# Mutations in a minibinder against a bacterial aspartyl protease

Target, a bacterial aspartyl protease: MGRITLKIKVENLEDILRAERGQLAPEQVRSVQVDALVDTGATLLCLPANAIAGLGLSLLSTRKITTANGPVEIRLFRGARLTIFNRTCTVDVMELQNGVPALIGYVPLEVLDLTLDLKRHAVVPNPEHGDEIVLDLFPCMACHEGGFAPALAGAERRL

Starting binder: MLSIAEDIEDLKARRDYRTRRMRRILRRARALHRRYLELRRRGELTPARRRRYFRERRQLTAQFIQNRDVRAIYINNIRRLKRRQ

All structures and outcomes were computed rather than measured, with each effect derived by comparing predicted interfaces.

## 1. R57→W and Q66→D

The predicted binding call for R57→W with Q66→D was no change, so the starting binder remained the reference. Both positions lay on the binder's second helix. R57 had rested against target F148, whereas W57 met target F138 and H144. D66 kept the glutamine's contact with target T90, adding a hydrogen bond to it and a salt bridge to target R81. These new contacts brought no evident net benefit.

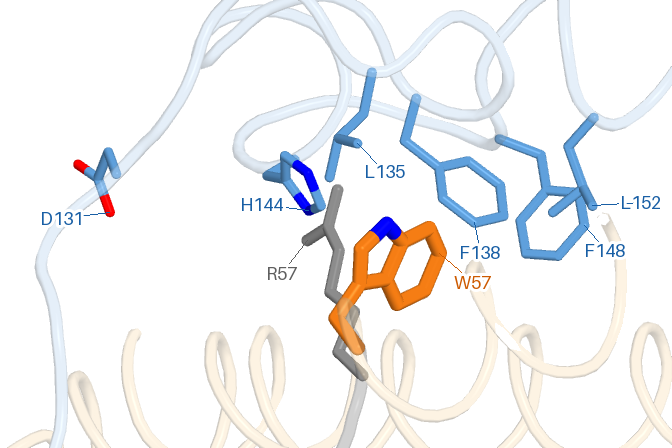
R57→W near target F138, H144 and F148, with the old side chain gray, the new one orange and target residues blue. Throughout, dashed lines are the polar contacts of just the one model drawn; the discussion ignores those that don't recur across predictions.

## 2. R57→W and T61→L

Scoring R57→W with T61→L suggested poorer binding, and the candidate was dropped. W57 lay against target M141, F148 and L152. T61 had touched target V134 and F138, but L61 only grazed target V107. The binder moved, and D7 and D10 on its first helix lost their salt bridges to target R21, which may have outweighed the tryptophan's hydrophobic contacts.

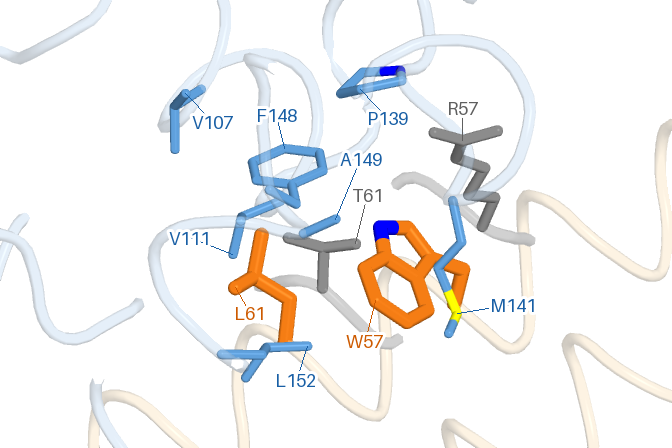
R57→W and T61→L near target V107, M141, F148 and L152.

## 3. D10→H and R58→F

The D10→H, R58→F candidate was predicted to bind far less avidly than the reference and could not be placed reliably on the target. D10 had formed a salt bridge with target R21, and R58 with target E110. Removing complementary charges from both helices was a plausible cause, although their shares could not be separated.

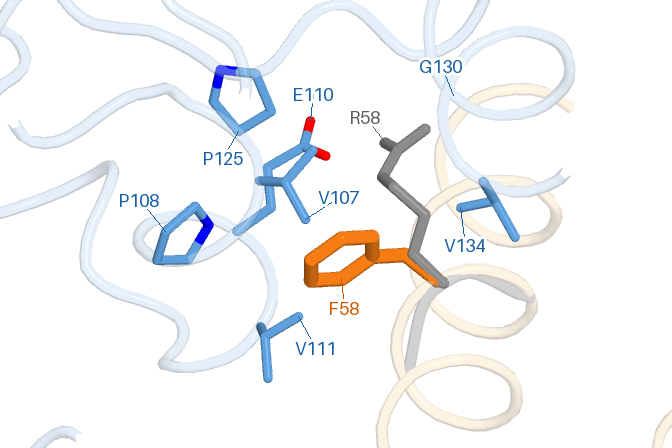
R58→F, overlaid on the reference pose, near target V107, E110 and V111.

## 4. R57→W and I65→M

In a word, the prediction for R57→W with I65→M was better, and this candidate became the reference. W57 contacted target F148, as the arginine had, and an aromatic ring may have suited that nonpolar partner. On the same helix, M65 gave up the isoleucine's contact with target F138 and found no stable replacement. The binder shifted, and the contacts did not clearly explain the gain.

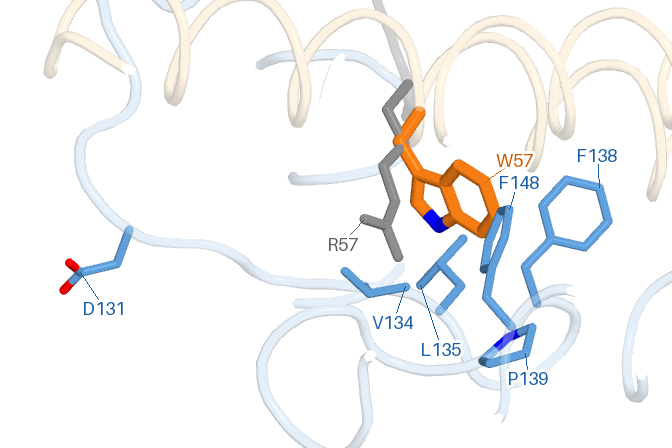
R57→W near target L135, F138 and F148.

## 5. E38→R, A72→G, N76→S and N77→M

With E38→R, A72→G, N76→S and N77→M, modelled binding improved, and all four were carried forward. Binder positions 38, 72 and 76 had no lasting target contact before or after. Late in the second helix, N77 had only brushed target E14, while M77 lay against target E14 and R18. Methionine probably covered the aliphatic parts of those side chains, but no candidate isolated its contribution.

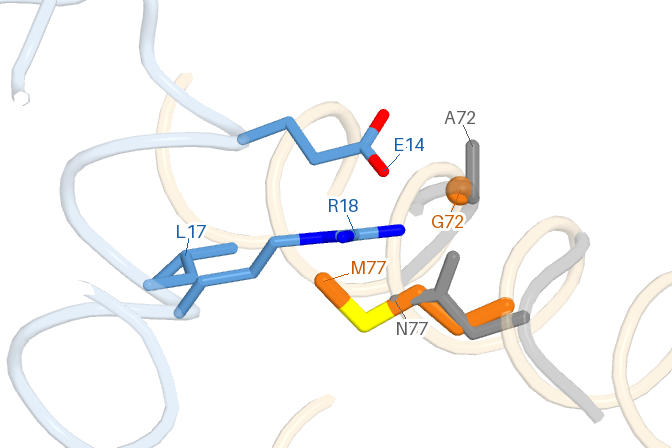
N77→M and A72→G near target E14, L17 and R18.

## 6. D7→N, M22→S, R30→T and D69→I

The combination of D7→N, M22→S, R30→T and D69→I was a large predicted loss, left no dependable binding orientation and was discarded. On the first helix, D7 had paired with target R21, M22 had touched target L159, and R30 had paired with target E156. On the second, D69 had bonded to target R78 and T90. Losing charge pairs and hydrophobic cover across so much of the interface may have been too costly.

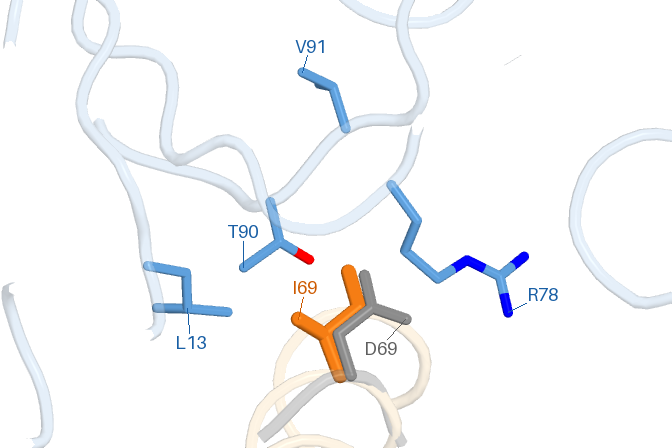
D69→I, overlaid on the reference pose, near target L13, R78 and T90.

## 7. Q66→D and D69→A

The computed call for Q66→D with D69→A was a gain, making this the new reference. D66 added a hydrogen bond to target T90, a strand residue that Q66 had simply touched. A69 gave up the aspartate's bonds to target R78 and T90 and only skimmed target L13 and T90 as the binder resettled. It also removed a negative charge close to target D92.

Relocating the acid may thus have relieved repulsion while preserving a bond to target T90. Q66→D had brought no net gain in candidate 1, so any benefit appeared to depend on context.

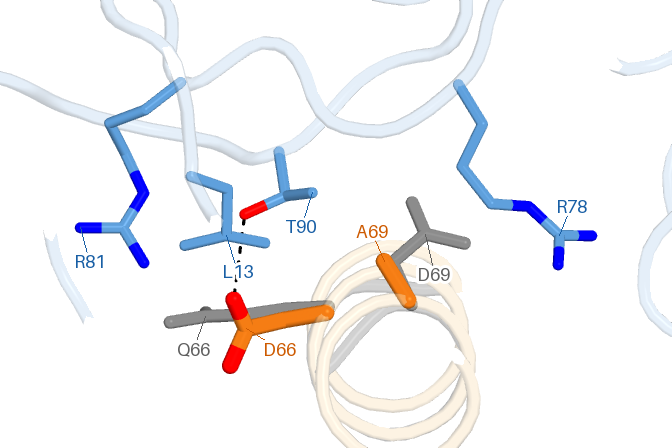
D69→A and Q66→D near target L13, R78, R81 and T90.

## 8. T61→H, A62→G, F64→Y and R80→E

Predictions for T61→H, A62→G, F64→Y and R80→E suggested poorer binding, and the reference stood. In a shifted pose, H61 reached target F138 and Y64 grazed target A155 and L159, where neither predecessor had held a contact. G62, like the alanine, scarcely met target V111. Reversing the charge at binder position 80 exchanged a salt bridge with target E14 for one with target R18. That exchange, or glycine's tendency to loosen a helix, could have contributed.

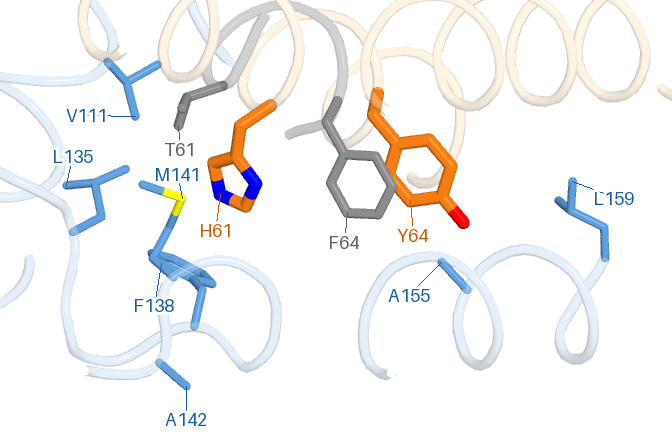
T61→H and F64→Y near target F138, A155 and L159.

## 9. D10→P and W57→Q

The D10→P, W57→Q candidate was expected to bind far less avidly than the reference and was set aside. P10 lost the salt bridge to target R21, and proline probably disturbed the first helix: binder L11 also left that arginine, and binder D7 lost its hydrogen bond to target Q23. Q57 bonded to the backbone of target L135 but surrendered the tryptophan's aromatic contact, by then with target F138.

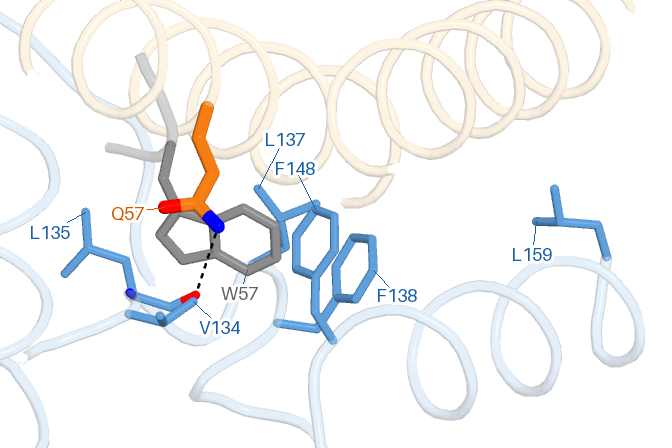
W57→Q near target L135, F138 and F148.

## 10. I73→V and R80→F

The one-word forecast for I73→V with R80→F was worse, so neither was kept. V73 still met target L13, E14 and L17, though with a smaller side chain. F80 lost the salt bridge to target E14 and held no other contact. Together with candidate 8, this suggested a preference for a positive charge at binder position 80, although neither tested it alone.

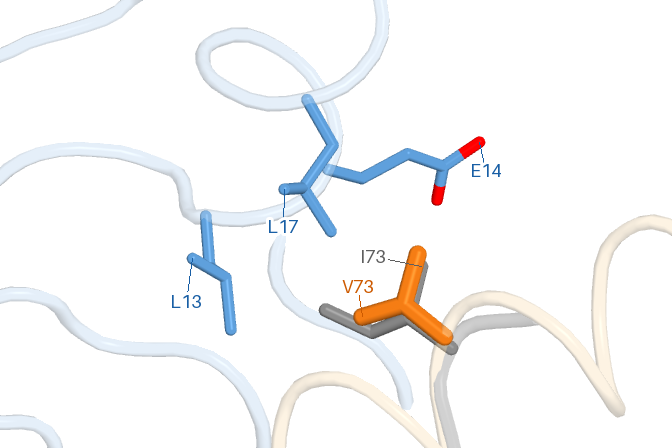
I73→V near target L13, E14 and L17.

## 11. A62→G and V70→S

With A62→G and V70→S, predicted binding deteriorated sharply, no reliable complex emerged, and the reference was retained. A62 had only brushed target V111, whereas V70 had sat against target L17. Serine would put a small polar group against that leucine, and both mutations could have weakened the second helix.

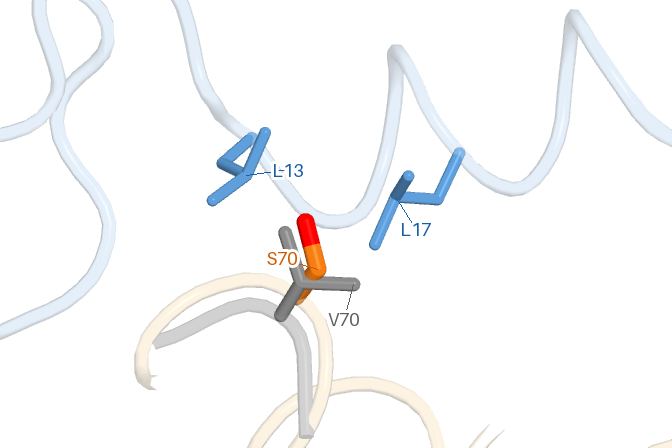
V70→S, overlaid on the reference pose, near target L13 and L17.

## 12. F54→R, T61→V, M65→R and M77→Q

The set F54→R, T61→V, M65→R and M77→Q was a large computed loss, with no trustworthy placement, and was rejected. F54 and T61 had contributed little direct contact. M65 had by then settled against target V91, and M77 covered target E14 and R18. Arginine beside a hydrophobic strand residue was a plausible liability, as was the more polar glutamine, but neither was isolated.

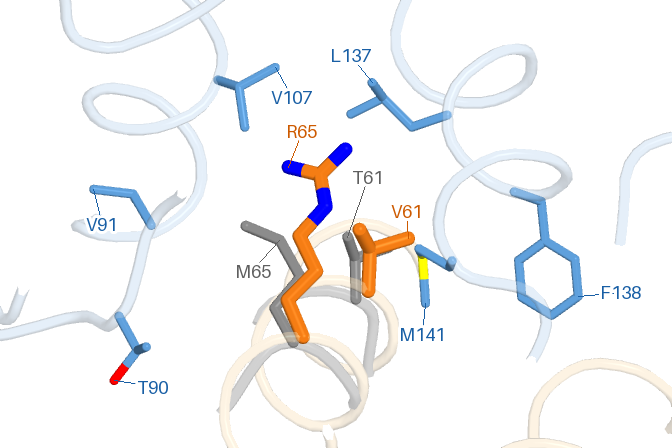
M65→R and T61→V, overlaid on the reference pose, near target V91, V107, F138 and M141.

## 13. R58→E and M77→F

The predicted call for R58→E with M77→F was a large loss. The binder's position became uncertain, and the reference was kept. R58 had lain against target E110, so glutamate there would probably be repelled. The rigid ring of F77 may also have fitted target E14 and R18 less well than flexible methionine.

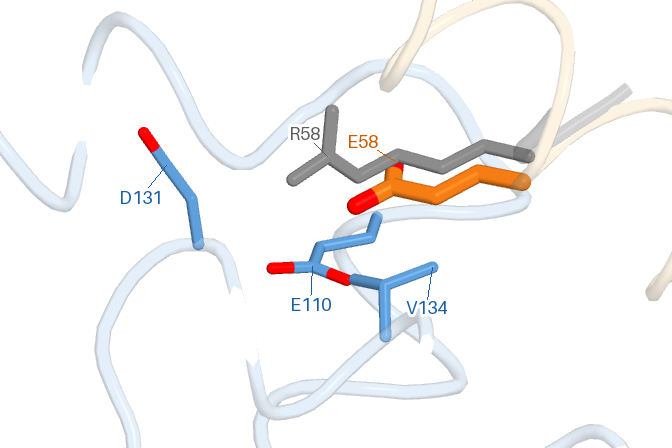
R58→E, overlaid on the reference pose, near target E110, D131 and V134.

## 14. L26→A and R68→Q

Modelling L26→A with R68→Q suggested unchanged binding, and neither was adopted. On the first helix, L26 had contacted target L152, while A26 met target E156. Q68 grazed target R158, where the arginine had held no contact. As the binder moved, its F64 reached target L152, perhaps compensating for the missing leucine.

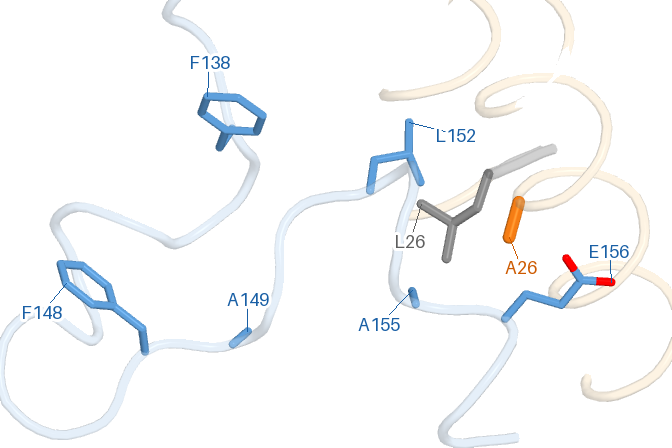
L26→A near target L152, A155 and E156.

## 15. R68→Y and I75→Y

The R68→Y, I75→Y candidate was predicted to bind about as well as the reference, which stayed in place. Neither original residue had engaged the target consistently. Y68 lay against target R158, while Y75 remained unengaged. A shift also brought binder H33 and Y36 onto target F148, without a net advantage.

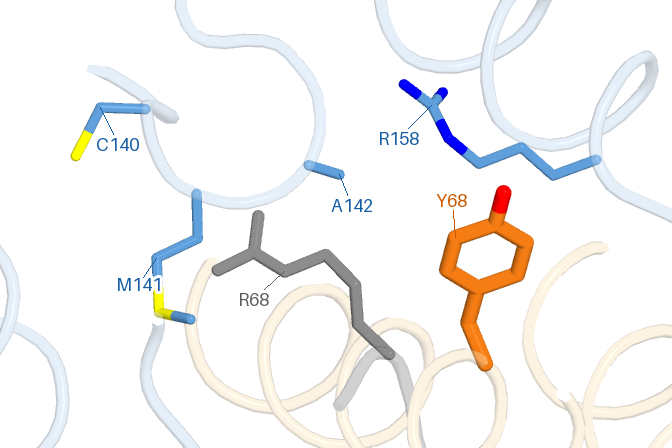
R68→Y near target M141, A142 and R158.

## 16. F54→R and T61→L

The prediction for F54→R with T61→L was, in a word, better, and both were kept. F54 had only skimmed target D131. R54 formed a salt bridge with target E110, hydrogen-bonded to the backbone of target H129 and lay against target V134, suiting an acidic region with an exposed loop backbone. L61 reached the hydrophobic target residues V111 and M141, where threonine had been idle. In the adjusted pose, binder R58 also met target V111 and D113.

Both mutations had appeared in poorer candidates (2 and 12), so their value probably depended on the accompanying residues.

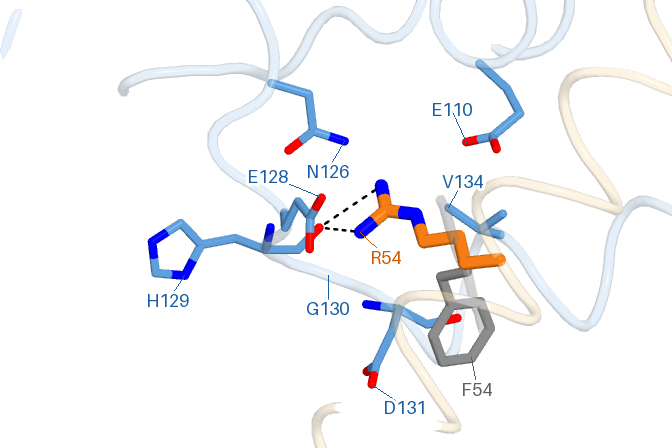
F54→R near target E110, H129, D131 and V134.

## Final design and target preferences

Candidate 16 was the best overall, with a confidently modelled interface and far better predicted binding than the start. It carried E38→R, F54→R, R57→W, T61→L, I65→M, Q66→D, D69→A, A72→G, N76→S and N77→M.

Final binder: MLSIAEDIEDLKARRDYRTRRMRRILRRARALHRRYLRLRRRGELTPARRRRYRREWRQLLAQFMDNRAVRGIYISMIRRLKRRQ

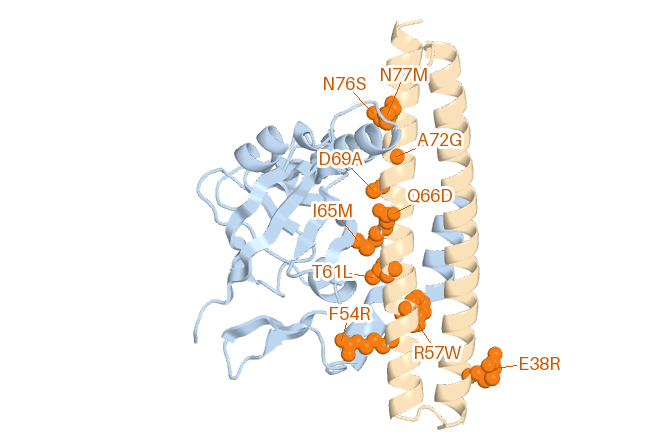
The final complex, with the target pale blue, the binder pale orange and mutated side chains as orange spheres.

Although mutations were never tested singly, the predictions favored a hydrophobic center on the binder's second helix: aromatic W57 against target F138, and L61 and M65 against target V91, V107, V111 and M141. Further along, nonpolar V70, I73 and M77 covered the target helix bearing L13, E14 and L17.

Around these, the predictions favored complementary polar groups: acidic D7 and D10 for target R21, basic R54 and R58 for target E110 and D113, basic R80 for target E14, and D66 for target T90, with a small neutral residue at binder position 69. They disfavored combinations that removed or reversed the charges at binder positions 7, 10, 58 or 80, made positions 57, 65 or 70 polar, or put proline at 10 or glycine at 62.